User: The target is a ricin B lectin domain-containing protein from Saccharopolyspora.

Target sequence: MSSLRKLSRWTLAALGALCLSGSGALPLAAADPAARETALHNVADDGCLYSSDGYGVALTQCDSSSPSQNWSREYLSDAELLRVNGTNNCLGQVNGPDVRLSPCDSHDRTQQWRVEPADSGNLIRHPATDSCLGNLGQERVQLFRCDPSNPAQQWTLN

Starting minibinder: NTEFFKQLNIDQLDALLDAIAEALQGGKFLSPEKRAELEKMTSEAWNVWNAKKQEERARQRRRQ

Backbone model:
């Protein structure tokens, strides 16, 4: 079984670009500078945050080709959403210190985050509970009391 | 037990939550049952910790 069946998708993208004359839908789709694709690398063990089955999130070995590890940062006026890129699934706090995915809603404070400098990376702060995303070990994550010196709570974004 | 955690102040809950997290992070040899027990303790202690923090924020706003 080969990937030759997917070659037609490139021709559709090229034809879509050729249909723009005068007023462009492509510039609007391509011109969202507030959204940025990124991986979320944990400093403590070099794991990456990923979308698992059942609206879960966890850490796994980093793989830049994996769509489940590709997030979009969507900037709000005083926070940001962390969306699994290309989906309607956003990271949010649930039931105490737990995090999981739910339908994206920019007005839901449980889905609002702030990325802040820390010692070797960035904190991913949850302002509503004033807690920070961190590595719990064994590929798990949760919210913790923020500690910018703790590598388990430090993330590199790229 | 949630009643026990309510007797602790924020600093004591911080230390408890840090100790449980360290045990979970270093616990390659934890049984599934013990891991589940520690995760339940985390959830209960965290909820009490968060409630105390929100009460302190509200108290501070009233002083201003």
């Amino acid at each position: 079984m080969s990937s030759l069946r997917k070659l037609s998708r490139w021709t559709l993208a090229a034809l879509g670009a050729l249909c723009l004359s005068g007023s462009g839908a492509l510039p609007l789709a391509a011109a969202d500078p507030a959204a940025r694709e990124t991986a979320l690398h944990n400093v403590a063990d070099d794991g990456c945050l990923y979308s698992s089955d059942g609206y879960g999130v966890a850490l796994t070995q980093c793989d830049s080709s994996s769509p489940s590890q590709n997030w979009s940062r969507e900037y709000l006026s005083d926070a940001e959403l962390l969306r699994v890129n290309g989906t309607n699934n956003c990271l949010g706090q649930v039931n105490g210190p737990d995090v999981r995915l739910s339908p994206c809603d920019s007005h839901d404070r449980t889905q609002q985050w702030r990325v802040e400098p820390a010692d070797s990376g960035n904190l991913i702060r949850h302002p509503a509970t004033d807690s920070c995303l961190g590595n719990l070990g064994q590929e798990r994550v949760q919210l913790f009391r923020c500690d910018p010196s703790n590598p388990a709570q430090q993330w590199t974004l790229n | 037990n949630t009643e026990f955690f309510k007797q602790l102040n924020i600093d004591q809950l911080d230390a408890l939550l840090d100790a449980i997290a360290e045990a979970l992070q270093g616990g390659k040899f934890l049984s599934p049952e013990k891991r589940a027990e520690l995760e339940k303790m985390t959830s209960e202690a965290w909820n009490v910790w968060n409630a105390k923090k929100q009460e302190e924020r509200a108290r501070q706003r009233r002083r201003q």

All structures and binding effects here are predicted by computation rather than measured.

What happens in the first trial, with binder alanine 21 to lysine and lysine 28 to isoleucine?

Reply: Predicted affinity falls, so the start remains the working design. Ala21, in helix 2, rests against target Phe144, while loop residue Lys28 has no lasting contact. The variant cannot be placed reliably, but lysine may crowd Phe144.

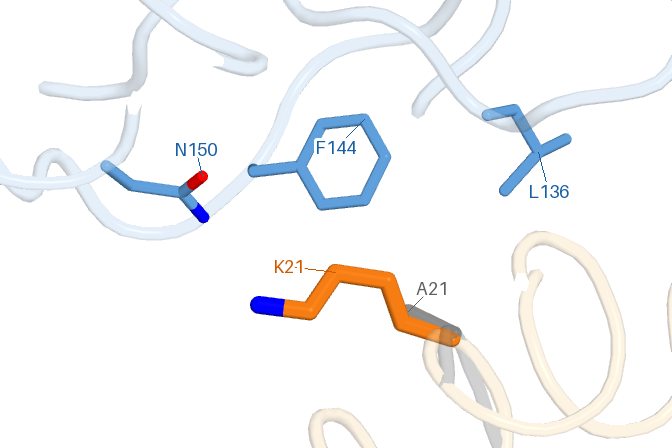
Alanine 21 to lysine, with the old side chain gray, the new one orange, and target Leu136, Phe144 and Asn150 blue. In every panel, a dashed line is a polar contact in that particular model; the description keeps to bonds found in a majority of the models.

User: Alanine 21 to valine, with arginine 35 to alanine?

Reply: This is a poorer predicted binder, with an uncertain pose. Valine adds bulk beside target Phe144, and alanine removes the helix 3 side chain that meets target Gln138. Either could be responsible.

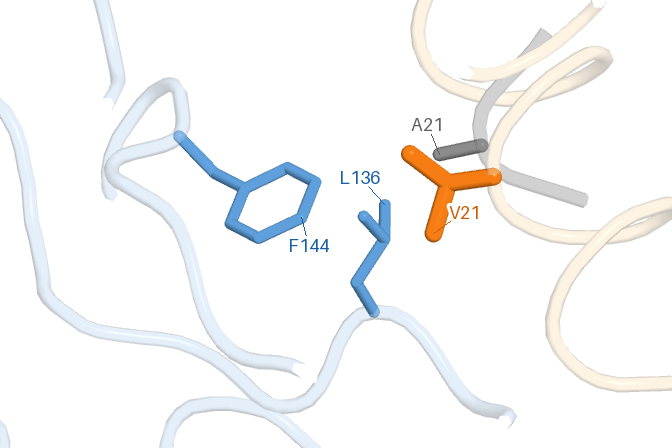
Alanine 21 to valine, with target Leu136 and Phe144.

User: Asparagine 47 to arginine and glutamine 54 to methionine, both in helix 3?

Reply: Predicted affinity is far lower. Asn47 only grazes target Gly96, and Gln54 brushes target Ala128 and Thr129. These light contacts do not explain the loss, and the new pose is unresolved.

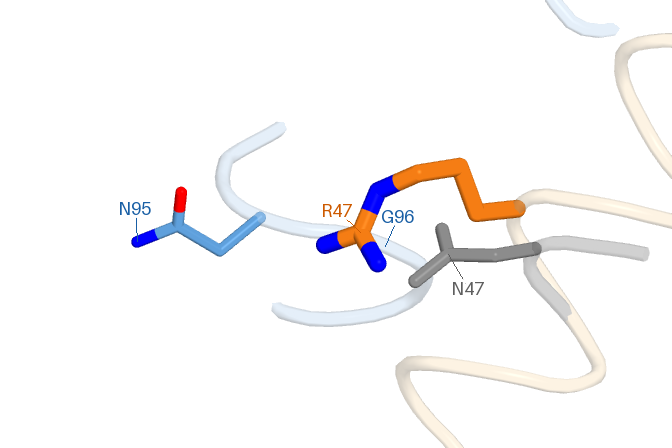
Asparagine 47 to arginine, near target Asn95 and Gly96.

User: Glutamate 39 to tryptophan alone?

Reply: The substitution is computed to be unfavorable. Glu39, in helix 3, forms a salt bridge with target Arg140. Tryptophan lies against that arginine, but apparently cannot make up for the lost charge pairing.

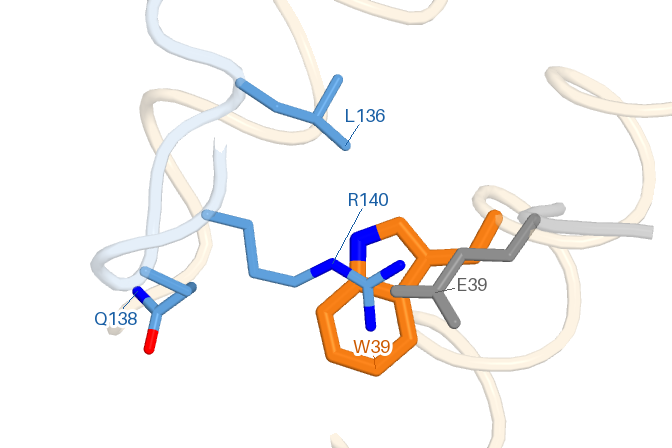
Glutamate 39 to tryptophan, with target Leu136, Gln138 and Arg140.

User: What about aspartate 14 to leucine and asparagine 47 to leucine?

Reply: Predicted affinity falls sharply, and no dependable pose emerges. Leucine cannot keep the salt bridge from Asp14, in helix 2, to target Arg145. That is a plausible cause, though replacing Asn47 may also matter.

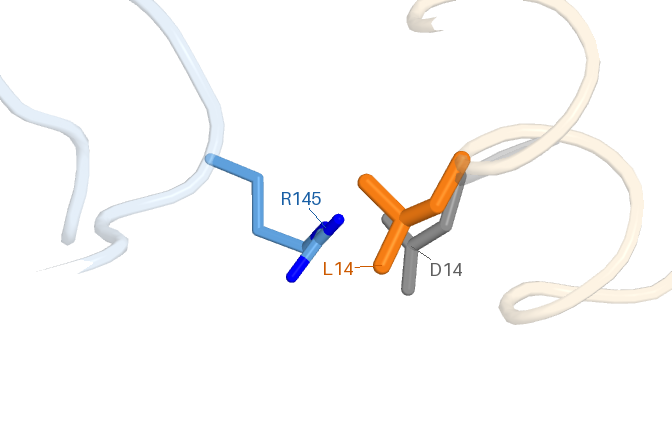
Aspartate 14 to leucine, overlaid on the earlier design's pose beside target Arg145.

User: Alanine 21 to methionine, with arginine 57 to glutamate?

Reply: Predicted affinity is lower, and the pose is uncertain. Arg57, in helix 3, skims target residues Pro127 to Asp130, where glutamate might be repelled. All three larger residues at binder position 21 accompany losses, suggesting limited room, although none is tested alone.

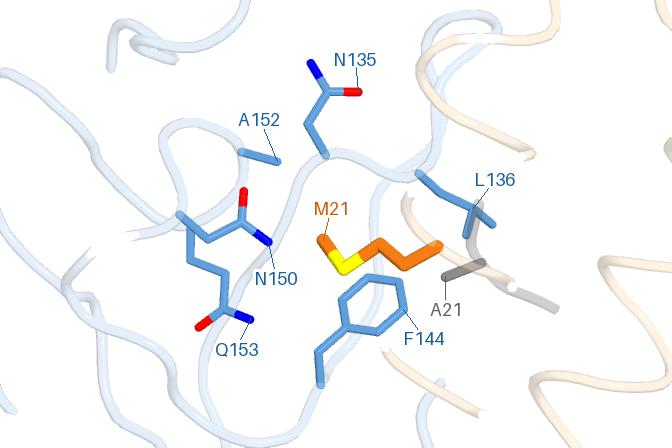
Alanine 21 to methionine, with target residues including Leu136, Phe144 and Asn150.

User: Leucine 24 to phenylalanine and glutamate 39 to tyrosine?

Reply: The pair makes a poorer predicted binder. Phe24, in helix 2, keeps leucine's contact with target Leu136. Tyr39 touches target Arg140 without a salt bridge, again suggesting that the charge matters.

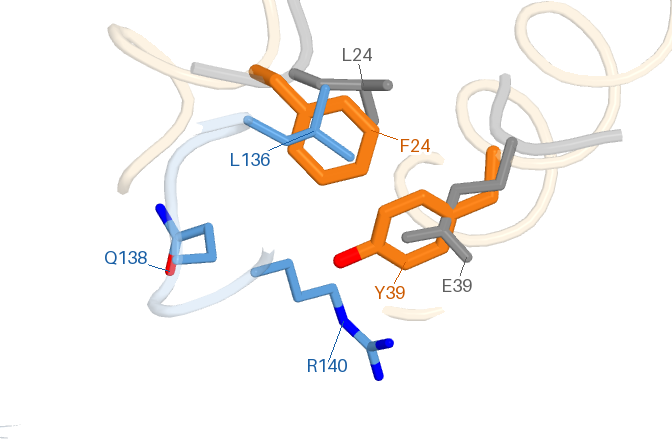
Glutamate 39 to tyrosine and leucine 24 to phenylalanine, with target Leu136, Gln138 and Arg140.

User: And leucine 24 to methionine?

Reply: Predicted affinity is about the same, so leucine stays. Both side chains meet target Leu136, which seems to accept either hydrophobic partner.

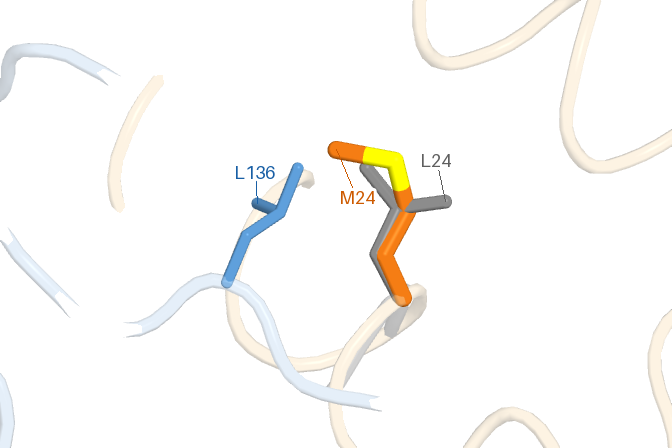
Leucine 24 to methionine, beside target Leu136.

User: Tryptophan 46 to phenylalanine, with arginine 57 to valine?

Reply: Predicted affinity is essentially unchanged, and neither is kept. Trp46, in helix 3, covers target Gly96, Pro97, Thr129 and Leu143. The smaller ring preserves those contacts and adds target Ser131, while Val57 loses arginine's faint contacts.

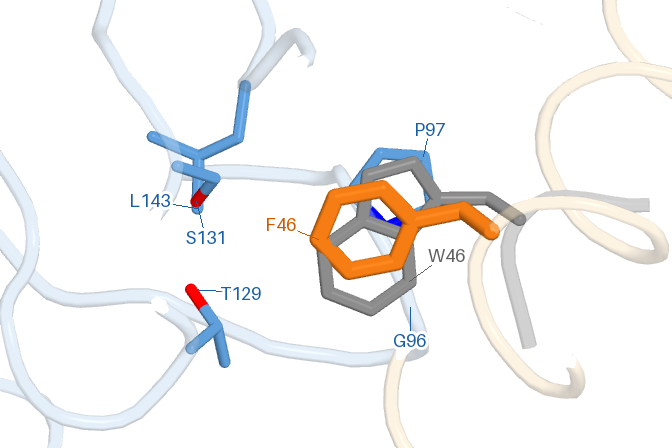
Tryptophan 46 to phenylalanine, with target Gly96, Pro97, Thr129, Ser131 and Leu143.

User: Leucine 24 to lysine, with tryptophan 46 to phenylalanine?

Reply: Predicted affinity rises, and this becomes the working design. Phe46 again adds target Ser131. Lys24 trades contact with target Leu136 for a hydrogen bond to Gln142, although it approaches the target's positive Arg140. Binder Gln25 loses its hydrogen bond to target Asn135, and binder Arg35 leaves Gln138. These mixed changes do not show which substitution helps.

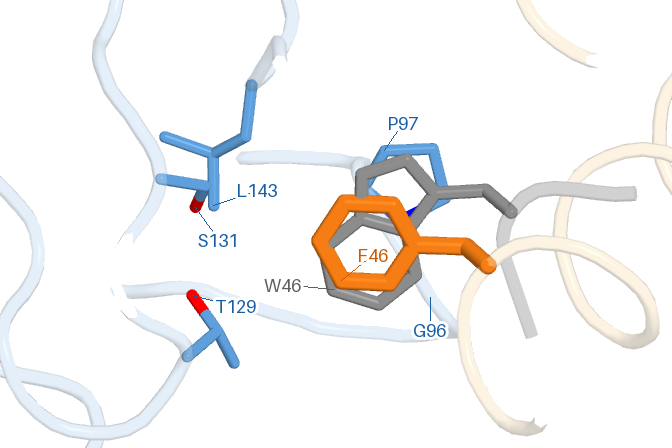
Tryptophan 46 to phenylalanine, among target Gly96, Pro97, Thr129, Ser131 and Leu143.

User: From there, threonine 42 to leucine and phenylalanine 46 to tryptophan?

Reply: This is a far poorer predicted binder, with no reliable pose. Thr42 and Phe46 sit a helical turn apart and both touch target Pro97, so enlarging both might disturb their fit.

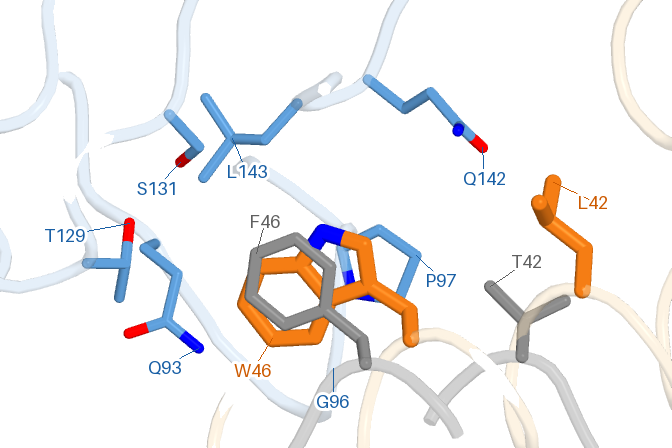
Phenylalanine 46 to tryptophan and threonine 42 to leucine, with target residues including Pro97, Gln142 and Leu143.

User: Glutamate 39 to valine and phenylalanine 46 to tryptophan?

Reply: Together they are computed to be strongly unfavorable. The pose is uncertain, but valine cannot form the salt bridge to target Arg140. Both trials restoring tryptophan fare badly, hinting that this design prefers phenylalanine, though neither isolates it.

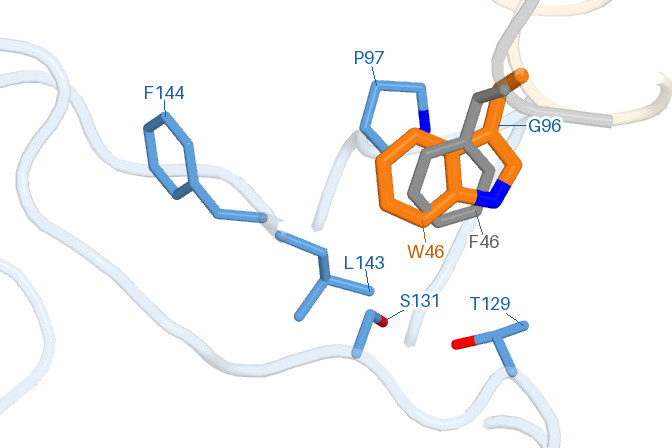
Phenylalanine 46 to tryptophan, with target residues including Pro97, Ser131 and Leu143.

User: Alanine 23 to isoleucine and threonine 42 to tyrosine?

Reply: Predicted affinity is higher, and both enter the working design. Tyr42 keeps the contact with target Pro97, reaches Gln142 and hydrogen-bonds to the Leu143 backbone. Binder Gln25 regains its bond to target Asn135 and meets Phe144. Position 23, in helix 2, has no stable target contact before or after, so tyrosine is the likelier, though unproven, contributor.

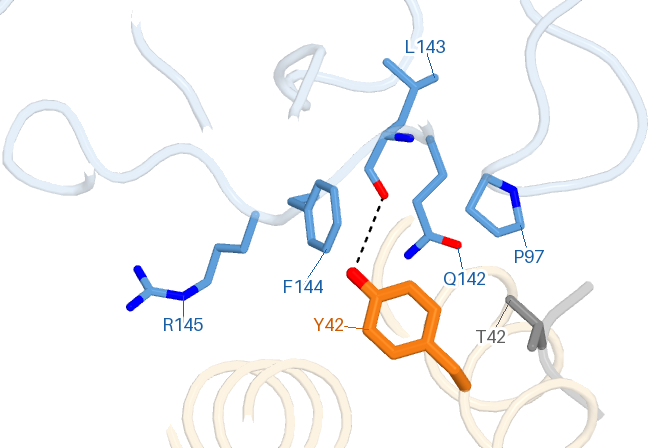
Threonine 42 to tyrosine, with target Pro97 and Gln142 through Arg145.

User: Glutamate 39 to asparagine and lysine 53 to glutamate?

Reply: Predicted affinity falls steeply. Asn39 hardly reaches target Arg140, and Glu53, in helix 3, puts a negative charge beside target Asp130, formerly lysine's partner. Losing these salt bridges and adding repulsion probably explains the drop.

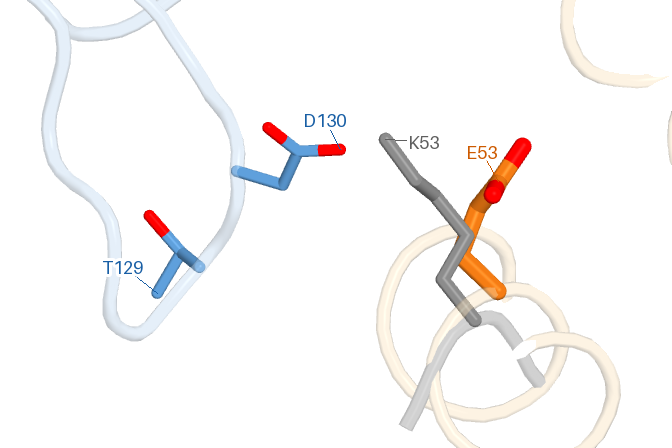
Lysine 53 to glutamate, beside target Thr129 and Asp130.

User: Tyrosine 42 to leucine alone?

Reply: Predicted affinity is much lower, and the binder cannot be placed with confidence. Leucine lacks the ring and hydroxyl with which tyrosine can span target Pro97, Gln142 and the Leu143 backbone, so hydrophobicity alone seems insufficient.

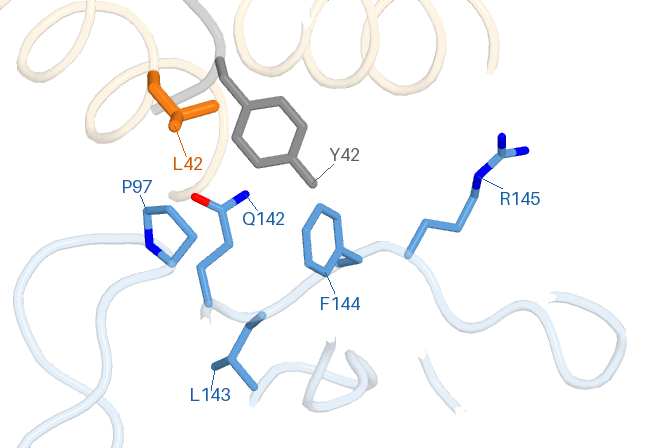
Tyrosine 42 to leucine, with target Pro97 and Gln142 through Arg145.

User: Lysine 24 to leucine?

Reply: This is a far better predicted binder and becomes the working design. Lys24 by now touches target Leu136 as well as bonding to Gln142. Leucine keeps only the Leu136 contact, plausibly suiting that nonpolar surface better than a charged residue. Binder Gln25 and Arg35 gain hydrogen bonds to target Asn150 and the Leu136 backbone, respectively, while binder Tyr42 loses its Gln142 contact and Leu143 bond. A substitution carried forward in a pair can thus be worth revisiting.

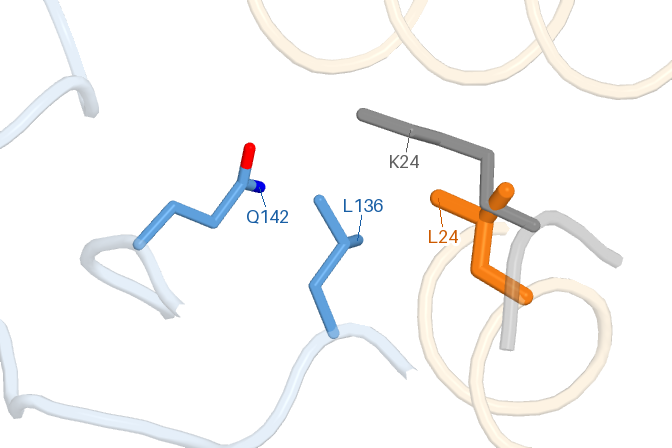
Lysine 24 to leucine, with target Leu136 and Gln142.

User: Phenylalanine 46 to valine?

Reply: The substitution is computed to be highly unfavorable, so phenylalanine stays. No trustworthy pose results, but valine is probably too small to cover target Gly96, Pro97, Ser131 and Leu143 as the ring does.

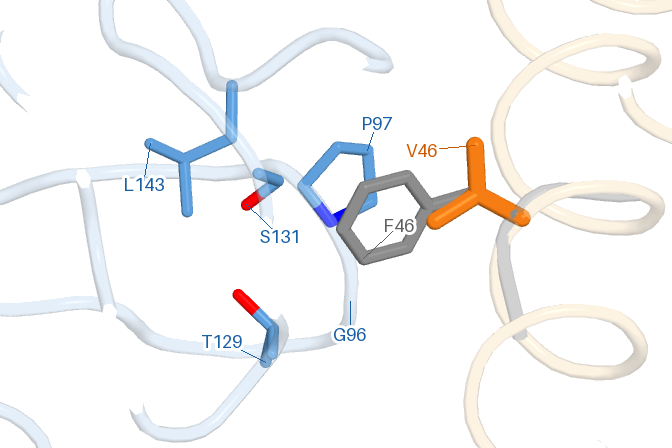
Phenylalanine 46 to valine, overlaid on the earlier design's pose with target Gly96, Pro97, Thr129, Ser131 and Leu143.

User: Which design is best overall, and what does this target want?

Reply: The best predicted binder is: NTEFFKQLNIDQLDALLDAIAEILQGGKFLSPEKRAELEKMYSEAFNVWNAKKQEERARQRRRQ

It carries alanine 23 to isoleucine, threonine 42 to tyrosine and tryptophan 46 to phenylalanine. Its predicted affinity is far higher than the start's, and its interface is modelled with confidence.

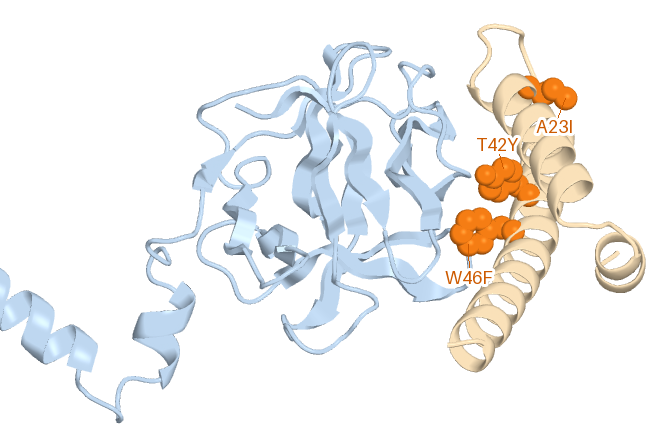
The final complex, with the target pale blue, the binder pale orange and side chains that differ from the start as orange spheres.

The predictions favor aromatic residues on helix 3: Tyr42 against target Pro97 and Phe144, now hydrogen-bonded to the Arg145 backbone, and Phe46 over target Gly96, Pro97, Ser131 and Leu143. Binder Trp49, never varied, meets target Ser131 and Arg145. On helix 2, they favor a small Ala21 against target Phe144 and a hydrophobic Leu24 against target Leu136, with binder Gln25 supplying hydrogen bonds.

Around these, they favor complementary charges: binder Asp14 and Asp18 for target Arg145, Glu39 for target Arg140, and Lys53 and Arg57 for target Asp130. Single substitutions argue against lysine at binder position 24, tryptophan at 39, leucine at 42 and valine at 46. With less certainty, paired substitutions warn against enlarging Ala21, replacing Asn47, and removing or reversing the charges that form salt bridges.